The surface covered by the binder ran from a group of β-strands, across a short helix bearing a phenylalanine, to the neighbouring loops. It belonged to a phage head closure protein from Eubacteriales, and the sequence used may represent one domain of that protein.

Target sequence: MWDEVIELGNYIETIVHGEVIQTLEWTTIFANKKSVRQSEFYEARNLGLKPELVFEVHSFEFNNNEKIRFPIGVNGKEYDIIRAYDKGEKTELTVTSFTGGEV

The binder was a 72-residue minibinder that met this surface with two helices.

Starting sequence: SERRRRLMEAGRRYFREQGARFDRLAADYEEAVESGASEREIRVLGRVLARLLRQMVRSLANFARALEEFDQ

Co-folded model of the target and the binder:
Amino acid sequence: MWDEVIELGNYIETIVHGEVIQTLEWTTIFANKKSVRQSEFYEARNLGLKPELVFEVHSFEFNNNEKIRFPIGVNGKEYDIIRAYDKGEKTELTVTSFTGGEV
Amino acid sequence: SERRRRLMEAGRRYFREQGARFDRLAADYEEAVESGASEREIRVLGRVLARLLRQMVRSLANFARALEEFDQ
């Protein structure tokens, strides 16, 4: 029921003091929050990933974004998008907060 | 009806935001050229603009498809 609000994150290039840097840009969208299917969970675990949630979004709003923040805002939890499953008008995004590089 | 309303609300917001991004980047590009910025800086701005435009084309096509699904 499209009642969740999440942020999709992209790294974009910007110019700061004459230098090219990457910054993370957030876009707020509506989504459906879903649980990870059992088969998807085990498949991701075999790759060393820990899927936590699935967010279903309108496909037109998804442009190979790398991150999700939920809840929204600076105090929200950041997730990496580890799978995007295109279902036509909708896309399912499987996310994890554990990337193995976190300290 | 509710689904149609939500889709249009999302589309209007999304494309407004993308339009604003284009306006800002286009202004940066024009200012860089006018002020004599380095070729490297102008090329970066051009790449960012091109990427945004390609993303908008994809989003427009998908939005049009979503509208068609309501018409069956």

All structures and binding effects described here were computed, and none was measured.

At the outset, binder residues Leu7, Ala10, Tyr14 and Phe15 of helix 1 and Asn62 and Phe63 of helix 2 surrounded target Phe60. Binder Tyr14, Arg58 and Ser59 hydrogen-bonded to target Asn63, while binder Arg21 and Arg47 formed salt bridges with target Glu25 and Glu13, respectively. At each step, a script edited the best binder so far, called the template.

The first step changed Gln55 to Asn and Glu69 to Arg, both in helix 2, and predicted affinity rose. The shorter amide at position 55 still lay against target Asn63. Position 69 had grazed target Glu89 and now also grazed Gly88. Replacing a negative charge near that glutamate may have helped, but neither edit was tested alone. Both entered the template.

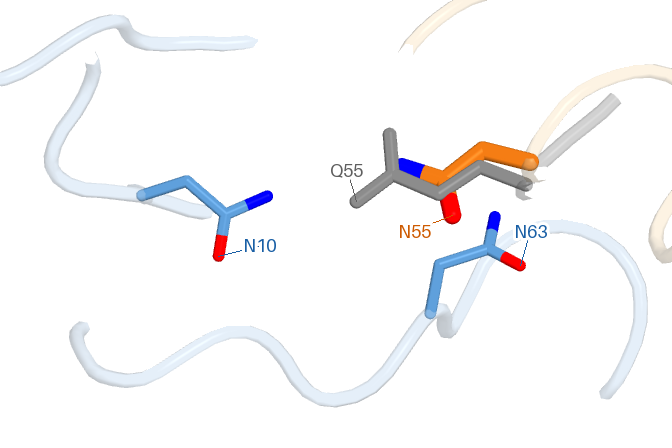
Gln55 to Asn beside target Asn10 and Asn63, with the old side chain in gray, the new one in orange and target residues in blue. Throughout, dashed lines are the polar contacts of just the one model drawn; the text counts only contacts that most of the models share.

Changing Ala10 to Ser in helix 1 greatly reduced predicted binding. The alanine methyl had rested on target Phe60, whereas the variant could not be placed reliably on the target. With no new contacts to examine, the cause remained uncertain, and the template kept alanine.

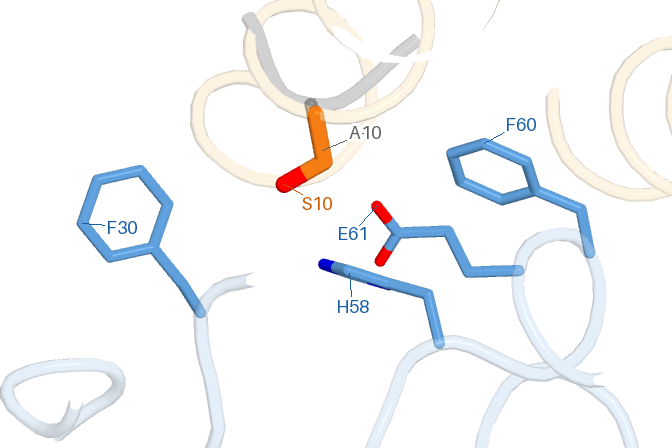
Ala10 to Ser, overlaid on the template's pose, with target Phe30, His58, Phe60 and Glu61.

The next edit, Glu17 to Gln in helix 1, was predicted to stabilize the complex. Glutamate had only brushed target Thr27 and Thr28, but glutamine hydrogen-bonded to the Thr28 backbone. An amide can donate a hydrogen bond where a carboxylate cannot, which probably suited this strand. Gln17 was carried forward.

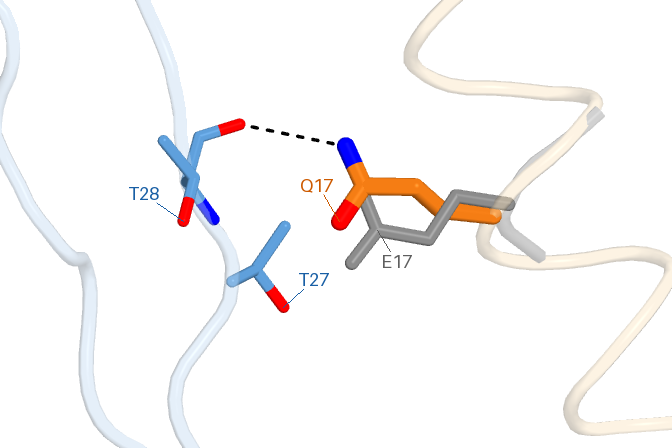
Gln17 in place of Glu17, near target Thr27 and Thr28.

One step combined Ala10 to Leu, Tyr14 to Phe, Glu41 to Arg and Val44 to Leu, and the predicted effect was strongly negative. In the template, Ala10 met target Phe60, and Tyr14 contacted target Thr27, Phe60 and Glu61 while hydrogen-bonding to Asn63. On helix 2, Glu41 touched target Ile15, and Val44 touched target Glu13, Ile15 and Val20. The variant had no dependable binding geometry. Crowding by leucine or loss of the tyrosine hydroxyl could have contributed, but the edits could not be separated, and all were discarded.

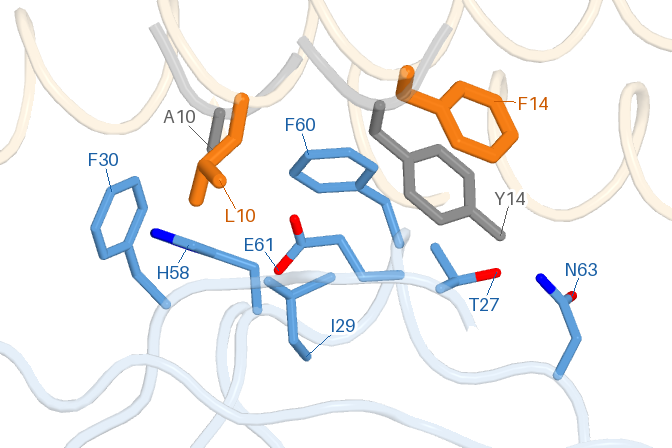
Tyr14 to Phe and Ala10 to Leu, overlaid on the template's pose, with target residues including Thr27, Phe60, Glu61 and Asn63.

With Arg40 to Leu in helix 2, predicted affinity fell sharply. Arginine had hydrogen-bonded to the backbone of Gly18 in a target loop. A leucine side chain cannot make that bond, but the variant's placement was too uncertain to show whether this was the cause. Arg40 stayed.

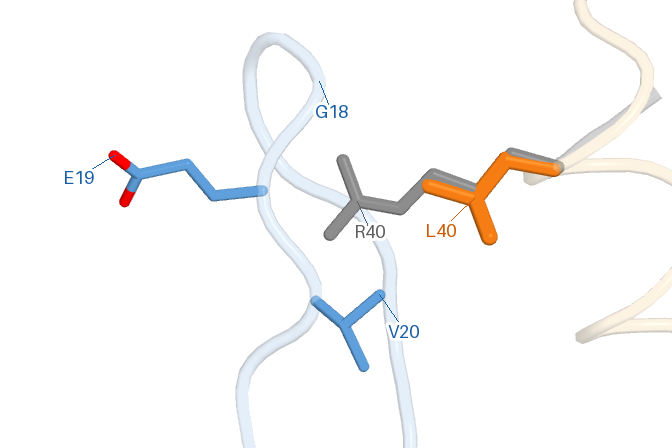
Arg40 to Leu, overlaid on the template's pose, with target Gly18, Glu19 and Val20.

Glu9 to Ala, Ala10 to Ser, Glu31 to Ala and Asn62 to Lys were then made together, and predicted binding was improved. In helix 1, position 9 gained a marginal contact with target Phe30, Ser10 lay against target Phe60 as alanine had, and position 31 still made no lasting contact. In helix 2, Lys62 kept the contact with target Phe60 and added target Ser59. Binder Gln17 also settled against target Thr28.

The serine that had been so unfavorable alone was thus tolerated alongside Gln17 and the accompanying edits, suggesting that its effect depended on context. No single edit could be credited, and all four joined the template.

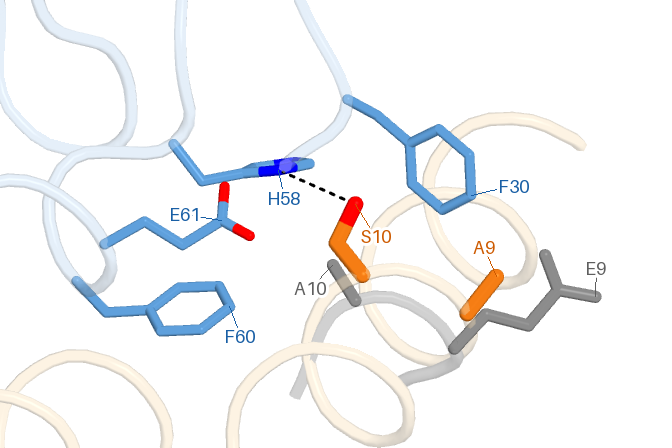
Ala10 to Ser and Glu9 to Ala near target Phe30, His58, Phe60 and Glu61.

Phe15 to Ser in helix 1 was predicted to destabilize the complex severely. The phenylalanine had packed against target Phe60, and no reliable arrangement emerged without it. A small polar side chain probably could not replace the aromatic surface around that ring. The edit was dropped.

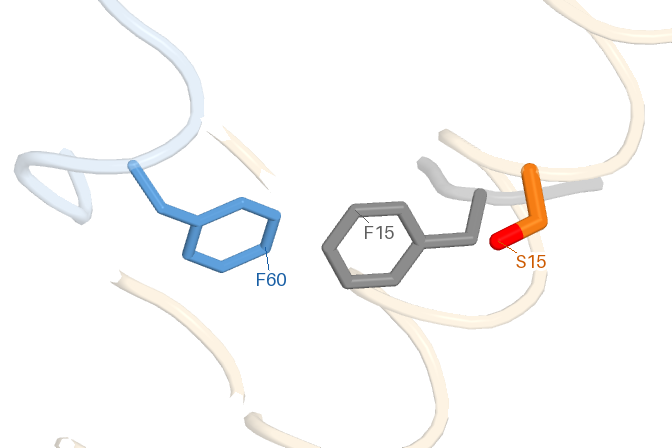
Phe15 to Ser beside target Phe60.

For Val48 to Arg in helix 2, the predicted effect was positive. Valine had rested against target Glu13, whereas arginine only skimmed target Ile12, Glu13, Thr14 and Glu25. These light contacts did not explain the gain, although attraction to the nearby glutamates was plausible. The template took Arg48.

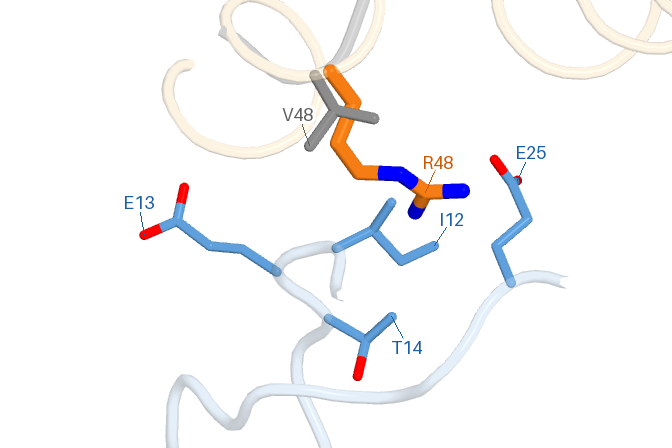
Val48 to Arg with target Ile12, Glu13, Thr14 and Glu25.

Arg21 to Lys in helix 1 left predicted binding essentially unchanged. Arginine had packed and formed a salt bridge with target Glu25, and had hydrogen-bonded to target Thr27 and the Trp26 backbone. Lysine kept only the Glu25 packing and the Thr27 bond, so a long, positive side chain appeared sufficient. The template retained Arg21.

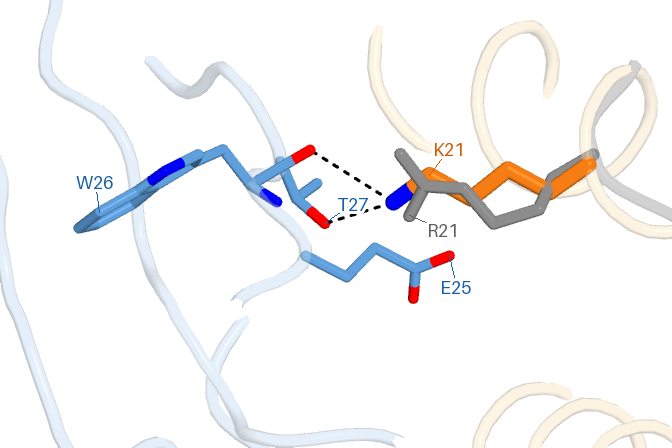
Arg21 to Lys with target Glu25, Trp26 and Thr27.

The following step changed Ser10 to Arg, Tyr14 to His, Gln17 to Glu and Lys62 to Asn, and predicted affinity fell steeply. Position 10 shifted from target Phe60 to Phe30. His14 still met target Phe60 and Glu61 and bonded to the Phe60 backbone, but lacked tyrosine's contacts with target Thr27 and Asn63. Glu17 lost the bond to target Thr28, while Asn62 stayed on target Phe60 and bonded to the target's Ser59 backbone.

Elsewhere, binder Leu7 left target His58 and Phe60, and binder Arg13 left target Thr28. This pattern suggested that helix 1 had shifted, though no one edit could be blamed. None was kept.

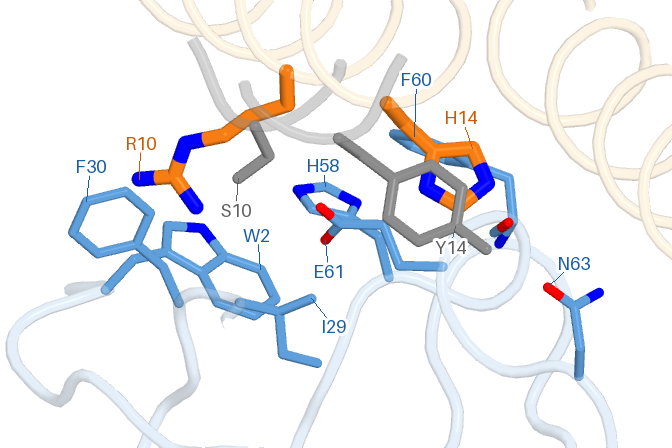
Tyr14 to His and Ser10 to Arg with target residues including Phe30, His58, Phe60, Glu61 and Asn63.

After Arg13 to Leu in helix 1, predicted affinity rose. Arginine had lain against target Thr28 and Phe30, and leucine preserved those contacts while adding target Ile29. A branched hydrocarbon probably matched this largely nonpolar stretch of strand better than a charged group did. Leu13 was adopted.

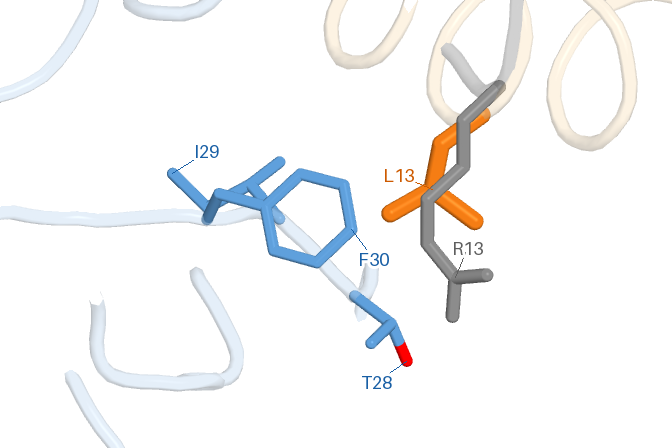
Arg13 to Leu with target Thr28, Ile29 and Phe30.

Tyr14 to Lys in helix 1 had a large negative predicted effect. Lysine still touched target Phe60 and bonded to the Glu61 backbone, but it lost the packing on target Thr27 and the hydrogen bond to Asn63. Binder Leu13 also lost its packing on target Ile29, as did binder Gln17 on Thr27 and Thr28. The tyrosine therefore seemed to help seat its neighbours, and it remained in the template.

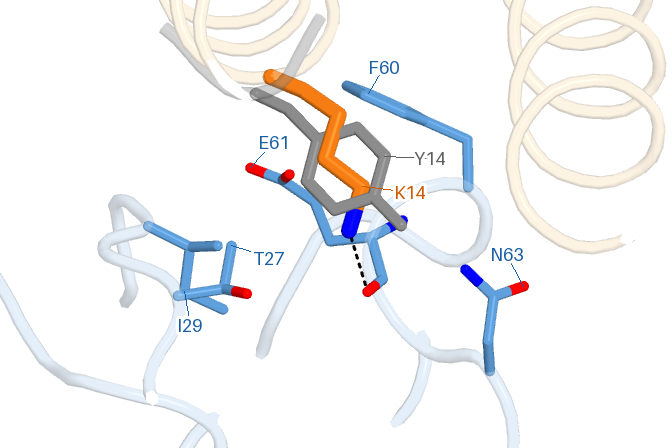
Tyr14 to Lys with target Thr27, Ile29, Phe60, Glu61 and Asn63.

Changing Ala66 to Arg in helix 2 was predicted to destabilize the complex greatly. Alanine had sat against Glu89 in a target loop, and the variant could not be positioned with confidence. Although arginine could in principle pair with glutamate, the site may have lacked room for it. Ala66 was retained.

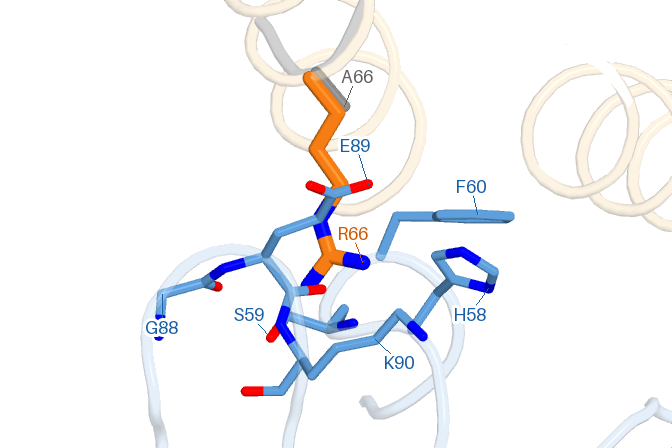
Ala66 to Arg, overlaid on the template's pose, with target His58, Ser59, Phe60, Gly88, Glu89 and Lys90.

Glu2 to Arg, at the start of helix 1, made no appreciable difference to predicted affinity. Neither side chain held a persistent contact with the target, consistent with tolerance of the charge reversal. The template was left as it was.

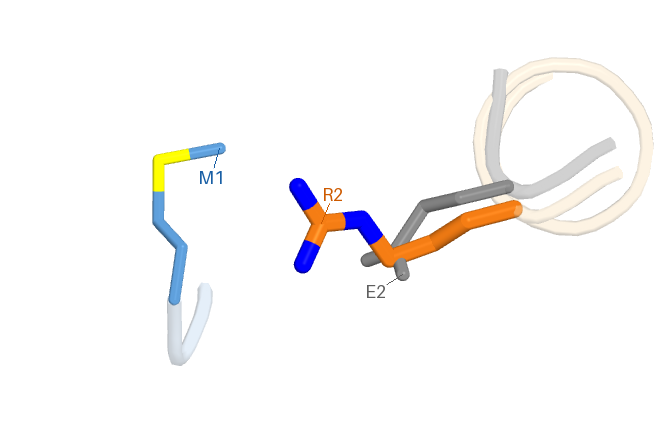
Glu2 to Arg shown with target Met1.

When Glu2 to Val was paired with Arg40 to Ile, the predicted effect was about neutral. Position 2 again made no stable contact. Arg40 had bonded to the target's Gly18 backbone and packed against Val20, whereas isoleucine only grazed target Ile15 and Val20. That bond thus appeared dispensable in this template, and the contacts did not explain why leucine had fared so differently in an earlier one. Neither edit was carried forward.

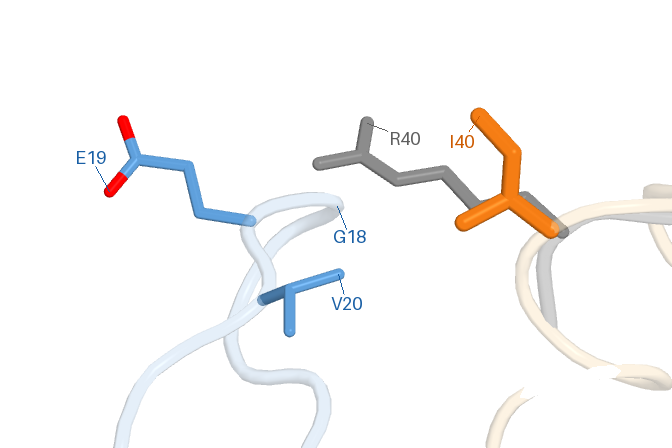
Arg40 to Ile with target Gly18, Glu19 and Val20.

With Arg58 to Lys in helix 2, predicted binding was virtually unchanged. The hydrogen bond to target Asn63 gave way to a faint contact, while binder Ser59 gained packing against target Phe60. These changes may have offset each other, and Arg58 was kept.

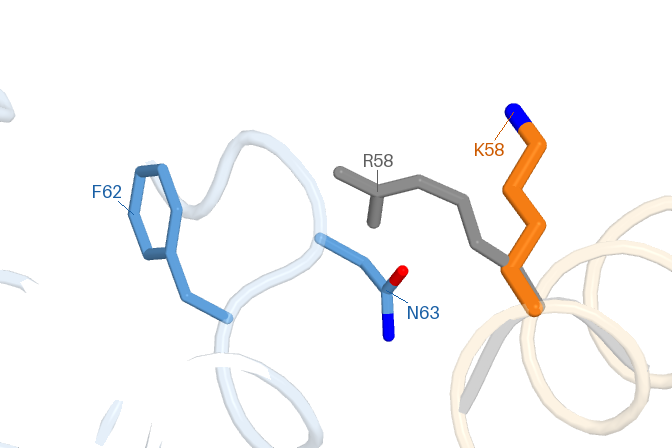
Arg58 to Lys with target Phe62 and Asn63.

The best design overall was the template produced by Arg13 to Leu. It also carried Glu9 to Ala, Ala10 to Ser, Glu17 to Gln, Glu31 to Ala, Val48 to Arg, Gln55 to Asn, Asn62 to Lys and Glu69 to Arg. Its predicted binding was greatly improved over the start, and its interface was modelled with confidence.

Final sequence: SERRRRLMASGRLYFRQQGARFDRLAADYEAAVESGASEREIRVLGRRLARLLRNMVRSLAKFARALERFDQ

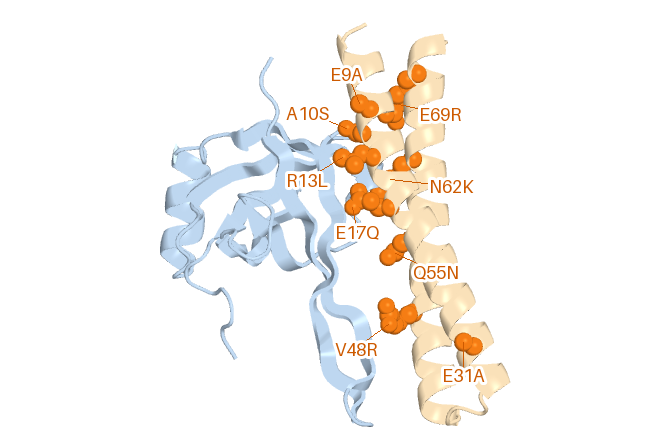
The whole final complex, with the target in pale blue, the binder in pale orange and side chains that differ from the start as orange spheres.

Taken together, the predictions favored a binder that enclosed target Phe60 with aromatic side chains, notably Tyr14 and Phe15, with the tyrosine also bonding to target Asn63. Binder Leu7, Ser59 and Phe63 shared this site but were never varied. Small residues were favored at binder positions 10 and 66, although serine at 10 was accepted only in combination with other edits. Along the target strand from Thr27 to Phe30, the preference was for nonpolar leucine at binder position 13 and a neutral hydrogen-bond donor at 17.

Near target Glu13 and Glu25, the predictions favored positive side chains, with arginine at binder position 48 and either arginine or lysine at 21. Either also served at position 58, beside target Asn63, while arginine was the safer choice at 40. The changes to avoid were a small polar residue at 15, lysine at 14, leucine at 40, a bulky charged residue at 66 and, on the weaker evidence of combined edits, large side chains at 10.